The target was prephenate dehydrogenase from Pseudomonadota, possibly a single domain of it.

Target sequence: MHDSVIDRLNDTLKELYHQAIDADKKLAALRAKGQAKFSAVLREDSDFITHADHFMPYVAELAEELELLSSSSEAEYQALLTRMVHKIQLLATTLGQFMRLD

Starting antibody Fv, with heavy (HC) and light (LC) chains each numbered sequentially: VH: EVQLVQSGAEVKEPGSSVKVSCKASGGSLSDYAFSWVRQAPGQGLEWMGVIIPIRGTTNYAQKFQGRVTITADESTTTVYMELSSLRSDDTALYYCARQDYLGGIQFAFFVPFDPWGQGTLVTVSS VL: AIRMTQSPSSLSASVGDRVTITCRASQSIKNDLNWYQQKPGKAPKVLIYGAKYLQSGVPSRFSGSGSGTDFTLTISRLQPEDFATYYCQQTRKLPLSFGGGTKVEIK

Backbone model:
């Protein structure tokens, strides 16, 4: 019924999963040198419930929301999808910016 | 480091059942999905099914539907596979394998199997 | 179910050789393919996930390529510890399925 949208989101989350693995390795290396002391990688005013000091928990929140989206009523689908898309864009942007830092 | 430790080898009569255990050395099953994969002597790998313990959901390959039951016990951090109505062609090495579970059933399957248990040989003889 | 065809079924190679193993899916699986190595008497070990991403701790001589239906695992300079059987696995749709395996033997 919304299978093509769900499939595309799933593919996007797989890419974010890989990016989060690399980003979290970089974070761990920085922390071993005392160079990354922040308690959360995204701002408090994001739509994420998660507030974590590495990226993978944010990917996990989105993966859970994808399941909710796939079983949502028609009334709730569009609002949930819109929120997920904004959260995905924020996470992807933040991951990209972080990985470009030297 | 997490290890999956499986129960020992079993010799079974045709028509009987076997239940293989897979104990995870981590503190909880709730962050993971567990698959069972078998390998007949000299043959390749065959996926049997998966359990996602936090969801209480299972999915089985059609070939095994009705004969296989996968369960989990959080209190002992152990996953089980029971195969009933055993036949001689069920003789195989049975592996459990773990995947990170990230909160979505659709997402869980792309994550690779790591680690695997050591395997449990089940021999079905007349 | 998605059928995975792996070739060759076996090959002989010398240390230092470049080895190429192929895997073909019966329908598109985009990039949802993993590669595993299995040594005799041991459980499989993941090498590559998502067709091309190297699992942590796996030597860089292993690489994966391809998308859609045709995939390749390459070992750029074969080492003594690489003599094993290699399996591809599709992860696009349930039931999950493996290729038939490629045995790499010393010669």
């Amino acid at each position: 019924m919304h299978d093509s949208v769900i499939d595309r989101l799933n593919d996007t989350l797989k890419e974010l999963y890989h990016q989060a693995i690399d980003a979290d390795k970089k974070l761990a290396a920085l922390r071993a040198k005392g160079q990354a002391k922040f308690s959360a990688v995204l701002r408090e005013d994001s739509d994420f419930i998660t507030h974590a000091d590495h990226f993978m928990p944010y990917v996990a929140e989105l993966a859970e929301e994808l399941e909710l989206l796939s079983s949502s009523s028609e009334a709730e689908y569009q609002a949930l999808l819109t929120r997920m898309v904004h959260k995905i864009q924020l996470l992807a942007t933040t991951l990209g910016q972080f990985m470009r830092l030297d | 480091e997490v290890q999956l430790v499986q129960s020992g080898a079993e010799v079974k009569e045709p028509g009987s059942s076997v239940k293989v255990s897979c104990k995870a050395s981590g503190g909880s099953l709730s962050d993971y999905a567990f698959s069972w994969v078998r390998q007949a002597p000299g043959q390749g790998l065959e996926w049997m099914g998966v359990i996602i313990p936090i969801r209480g959901t299972t999915n089985y390959a059609q070939k095994f539907q009705g004969r296989v039951t996968i369960t989990a016990d959080e209190s002992t951090t152990t996953v089980y596979m029971e195969l009933s109505s055993l036949r001689s062609d069920d003789t195989a090495l049975y592996y459990c394998a773990r995947q990170d579970y990230l909160g979505g059933i659709q997402f869980a399957f792309f994550v690779p199997f790591d680690p695997w248990g050591q395997g449990t040989l089940v021999t079905v003889s007349s | 179910a998605i059928r995975m065809t792996q070739s060759p079924s076996s090959l002989s190679a010398s240390v230092g050789d470049r080895v190429t193993i192929t895997c073909r899916a019966s329908q598109s699986i985009k990039n949802d393919l993993n590669w595993y190595q299995q040594k005799p008497g041991k459980a499989p070990k993941v090498l590559i996930y998502g067709a091309k991403y190297l699992q942590s701790g796996v030597p860089s001589r292993f690489s994966g390529s391809g998308s859609g239906t045709d995939f390749t695992l390459t070992i750029s300079r074969l080492q003594p510890e690489d003599f094993a059987t290699y399996y591809c696995q599709q992860t696009r749709k349930l039931p999950l399925s493996f290729g038939g395996g490629t045995k790499v033997e010393i010669k």

All structures and outcomes were computed, and none was confirmed by experiment.

Candidate 1 changed F to N at HC position 110, D to N at LC 32 and Y to T at LC 49. HC F110 had rested against target K14 and Y17, LC D32 had formed a salt bridge with K14, and LC Y49 had touched Y17 and I21 while hydrogen bonding to H18. Predicted binding was sharply reduced, and the starting design remained the incumbent. No reliable pose emerged, plausibly because two rings and a charge pair disappeared together.

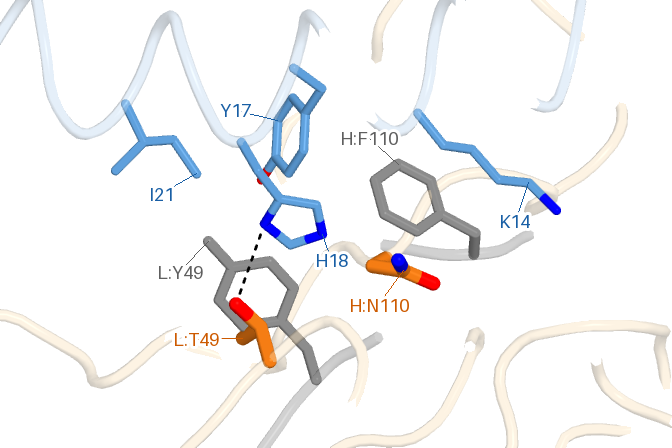
LC Y49T and HC F110N near target K14, Y17, H18 and I21, with old side chains gray, new ones orange and target residues blue. Throughout, dashed lines are the polar contacts of just the one model drawn; the text counts only contacts that most of the models share.

Candidate 2 changed R to H at LC position 92, where arginine had paired with target D7 and D11 but sat near K14. Predicted binding was essentially unchanged, and the incumbent stayed. Histidine made no lasting contact, so relief of repulsion from K14 may have offset the lost salt bridges.

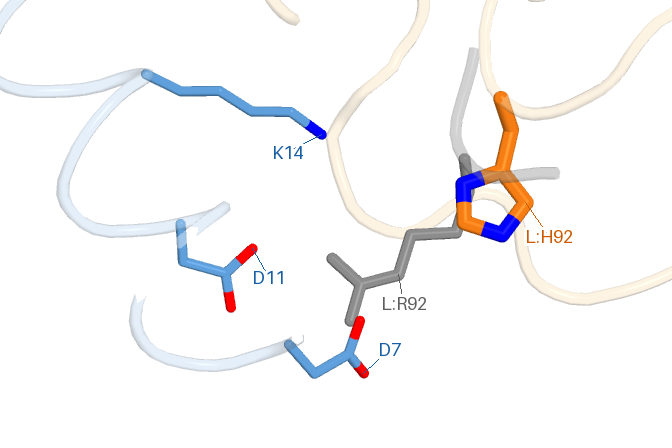
LC R92H with target D7, D11 and K14.

Candidate 3 changed Q to N at HC position 106, Y to V at LC 49 and Y to T at LC 53. The glutamine had grazed target I6 and N10, while both tyrosines had contacted H18, with LC Y53 also hydrogen bonding to E15. The set was computed to be highly unfavorable and was dropped. Its placement was uncertain, perhaps because short side chains could not cover H18.

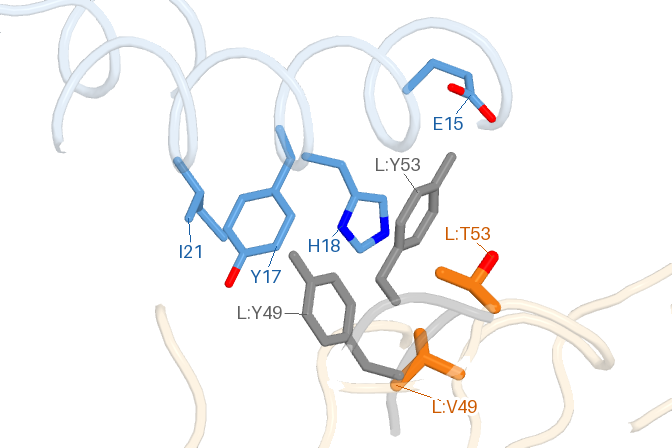
LC Y49V and Y53T with target E15, Y17, H18 and I21.

Candidate 4 changed G to Q at HC position 104, which had brushed target A63, E64 and E67. This was predicted to destabilize the complex severely and was discarded. No dependable structure resulted; glutamine was probably too long for a spot so near the helix.

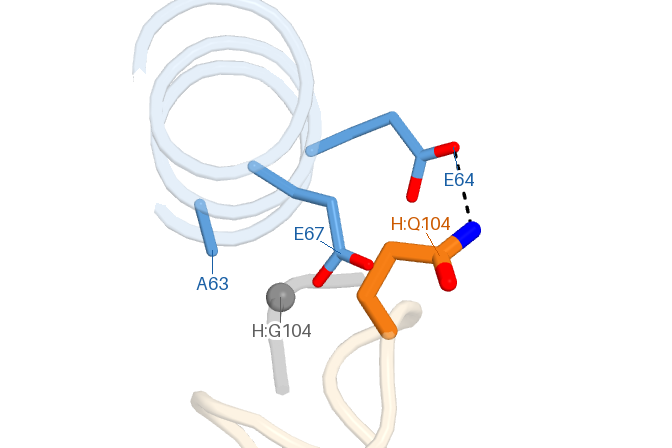
HC G104Q with target A63, E64 and E67.

Candidate 5 changed Y to D at LC position 53, the ring that had met target E15 and H18. The change was expected to hurt and was not kept. The pose was unresolved, but aspartate would offer H18 little surface and bring negative charge near E15.

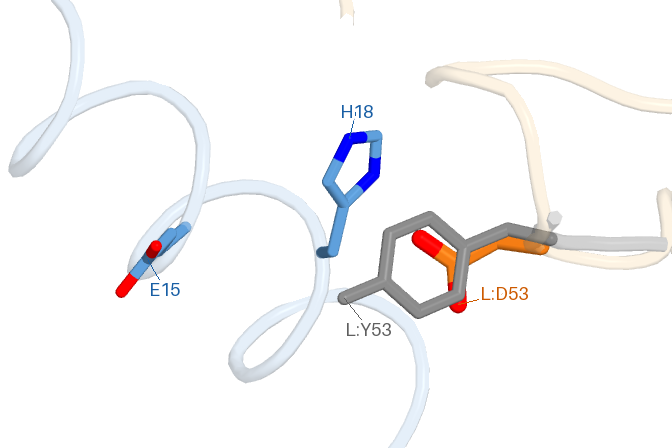
LC Y53D with target E15 and H18.

Candidate 6 changed Y to W at LC position 53, replacing the same partner of target E15 and H18. Predicted binding was improved, making this the incumbent. Tryptophan lay across K14, E15 and H18, and its broader face apparently outweighed the lost hydrogen bond.

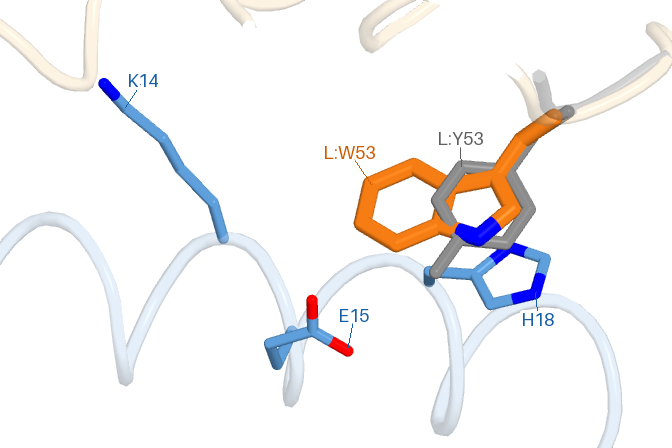
LC Y53W with target K14, E15 and H18.

Candidate 7 changed W to D at LC position 53 and R to T at LC 92. The former had covered target K14, E15 and H18, and the latter had paired with D7 and D11. The combination was computed to be strongly unfavorable and was rejected. It gave no trustworthy pose, and the earlier results made aspartate the likelier cause.

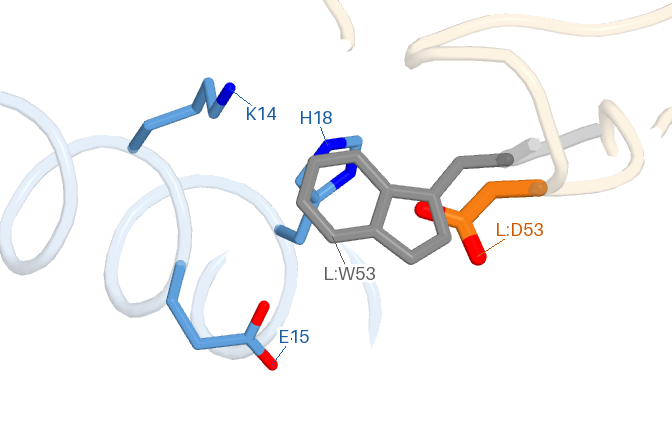
LC W53D with target K14, E15 and H18.

Candidate 8 changed F to W at HC position 110, which had lain against target K14 and Y17. Predicted binding was reduced, so the incumbent held. Tryptophan added contact with L13, and HC D100 gained a hydrogen bond to Y17. However, HC F107 left L13, K14 and Y17 for N10 and L66, suggesting that the larger ring displaced its neighbor.

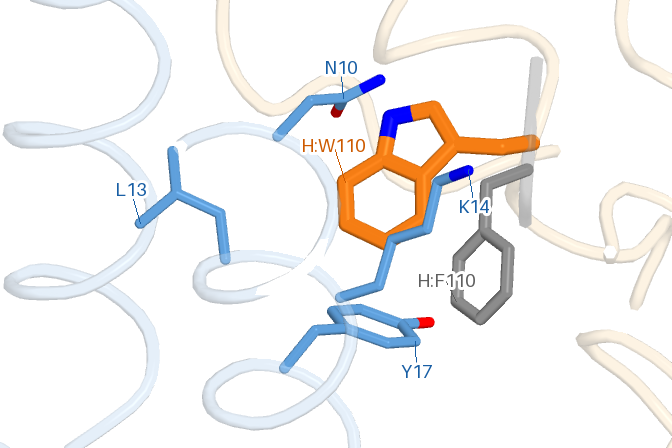
HC F110W with target N10, L13, K14 and Y17.

Candidate 9 changed G to S at HC position 104, which had skimmed target A63 and E67, and F to W at HC 110, beside K14 and Y17. The pair was predicted to stabilize the complex and became the incumbent. Serine nestled against A63 and hydrogen bonded to E67. Tryptophan retained K14 and Y17, HC D100 again bonded to Y17, and HC F107 kept its contacts. Serine was the only difference from candidate 8, and may have anchored the loop so that both rings fitted.

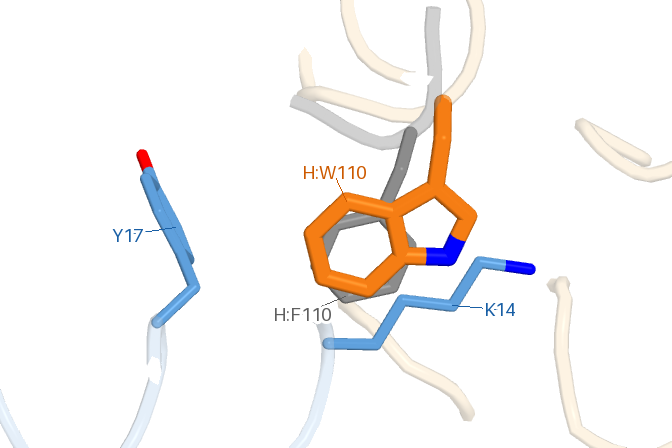
HC F110W with target K14 and Y17.

Candidate 10 changed Q to N at HC position 106, V to A at HC 111 and S to L at LC 56. The glutamine had grazed target E67, the valine had touched Y17, and the serine had just reached K25. The set was expected to help, and all three changes entered the incumbent. Asparagine hydrogen bonded to N10, and leucine leaned on I21 and K25, while alanine made no persistent contact and HC F107 lost K14. The new bond and nonpolar contact likely outweighed these losses, though no change was isolated.

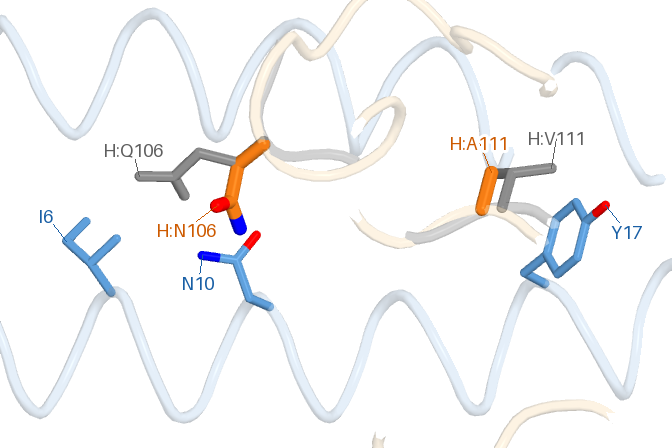
HC Q106N and V111A with target I6, N10 and Y17.

Candidate 11 changed I to W at HC position 105, whose backbone had bonded to target E67, and F to I at HC 107, which had touched Y17. Predicted binding was greatly reduced, and neither was kept. The backbone bond survived, and isoleucine reached Y17, A60 and A63. But HC L102 and LC Y49 both lost Y17, and LC Y49 lost its bond to H18, suggesting a loosened central cluster.

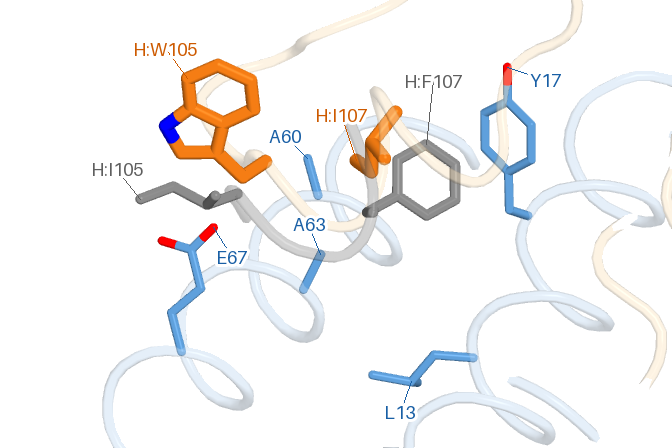
HC F107I and I105W with target L13, Y17, A60, A63 and E67.

Candidate 12 changed F to S at HC position 107 and D to W at LC 32, previously the partners of target Y17 and K14, respectively. This was computed to be very unfavorable, leaving the incumbent in place. Tryptophan met N10 and K14 and hydrogen bonded to D11, but serine only brushed A63, and LC Y49 lost Y17. The additions apparently could not replace a ring and a salt bridge.

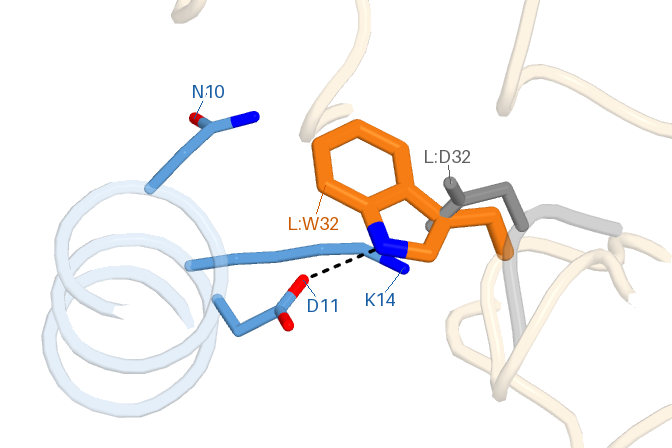
LC D32W with target N10, D11 and K14.

Candidate 13 changed D to G at HC position 100 and L to M at HC 102. Aspartate had hydrogen bonded to target Y17, and leucine had sat against Y17, M56 and A60. The pair was expected to hurt badly and was set aside. No credible pose was found; glycine may have slackened the loop besides removing the bond.

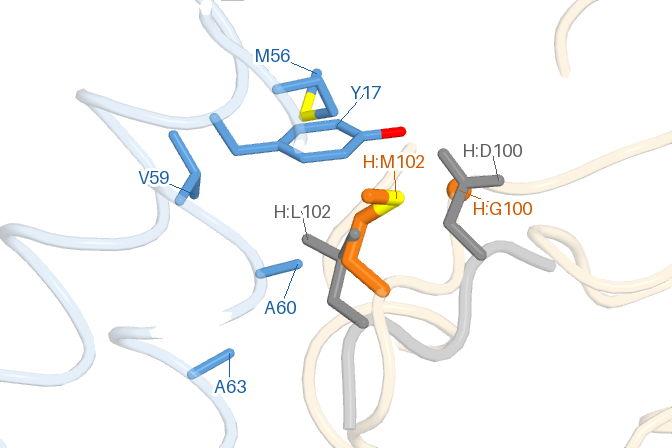
HC L102M and D100G with target Y17, M56, V59, A60 and A63.

Candidate 14 changed W to F at HC position 110, A to I at HC 111 and W to Y at LC 53. HC W110 had covered target K14 and Y17, the alanine had lacked a stable partner, and LC W53 had spanned K14, E15 and H18. Predicted binding was markedly reduced, and the incumbent stood. The smaller rings resumed their original contacts and isoleucine reached Y17, but the HC bonds to Y17 and N10 vanished, as did contact with M56. Those losses and the narrower LC ring probably contributed.

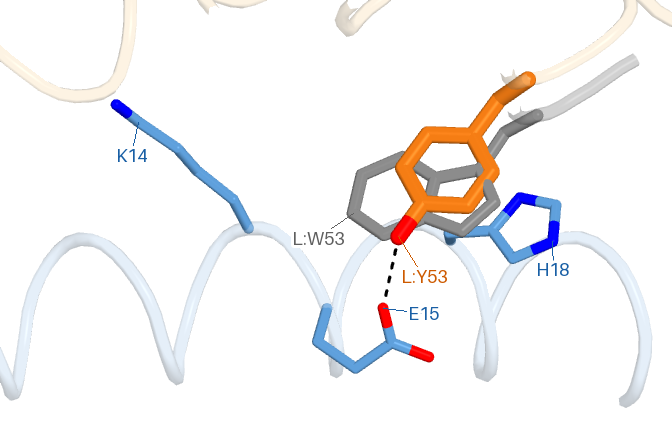
LC W53Y with target K14, E15 and H18.

Candidate 15 changed L to V at HC position 102, G to Y at HC 103 and K to Y at LC 30. Leucine had touched target Y17, M56 and A60, glycine had skirted A63, E64 and E67, and lysine had paired with D7 and D11. The set was predicted to destabilize the complex strongly and was not adopted. Without a settled pose, crowding, shorter reach and lost charge pairing all remained possible causes.

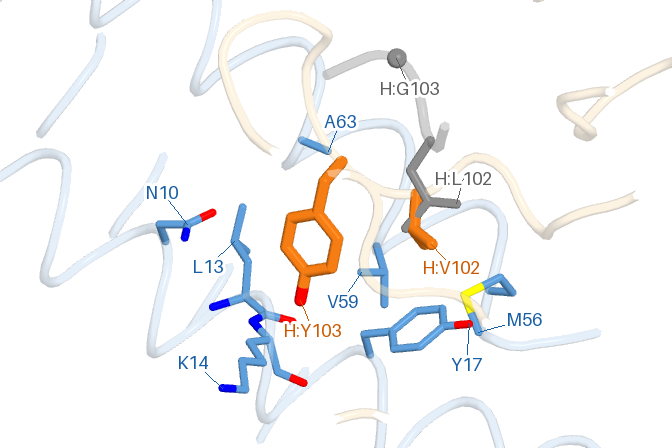
HC L102V and G103Y with target N10, L13, K14, Y17, M56, V59 and A63.

Candidate 16 changed F to T at HC position 107, beside target Y17, and W to N at LC 53, over K14, E15 and H18. Both were dropped after the pair was computed to be highly unfavorable. Threonine scarcely reached A63, asparagine scarcely reached H18, and LC Y49 lost Y17 and H18. Small polar groups seemingly left too much surface uncovered.

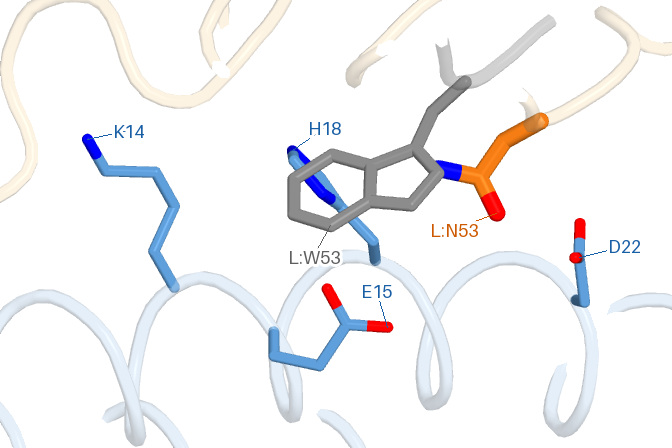
LC W53N with target K14, E15, H18 and D22.

Candidate 10 was the best overall, with a confidently modelled interface and predicted binding far above that of the start. It carried HC G104S, Q106N, F110W and V111A, plus LC Y53W and S56L.

Final sequence: VH: EVQLVQSGAEVKEPGSSVKVSCKASGGSLSDYAFSWVRQAPGQGLEWMGVIIPIRGTTNYAQKFQGRVTITADESTTTVYMELSSLRSDDTALYYCARQDYLGSINFAFWAPFDPWGQGTLVTVSS VL: AIRMTQSPSSLSASVGDRVTITCRASQSIKNDLNWYQQKPGKAPKVLIYGAKWLQLGVPSRFSGSGSGTDFTLTISRLQPEDFATYYCQQTRKLPLSFGGGTKVEIK

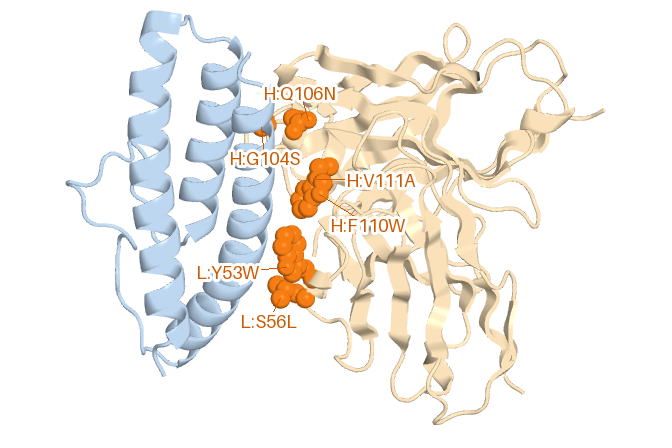
The final complex, with the target pale blue, the binder pale orange and changed side chains as orange spheres.

The predictions favored large nonpolar side chains around target K14, Y17 and H18: HC L102, F107 and W110, with LC Y49 and W53. Tryptophan at LC 53 helped on its own, whereas at HC 110 it was favorable only alongside the small hydrogen bonder HC S104. Polar anchors surrounded this core, with HC D100 at target Y17, HC N106 at N10, and HC R55, S104 and the I105 backbone at E67. LC L56 extended coverage to target I21 and K25.

The best design also kept complementary charges, LC K30 facing target D7 and D11 and LC D32 facing K14, while LC R92 appeared replaceable. The predictions argued against acid at LC 53 and a long side chain at HC 104. They also disfavored shrinking the central rings, though most of that evidence came from combined changes.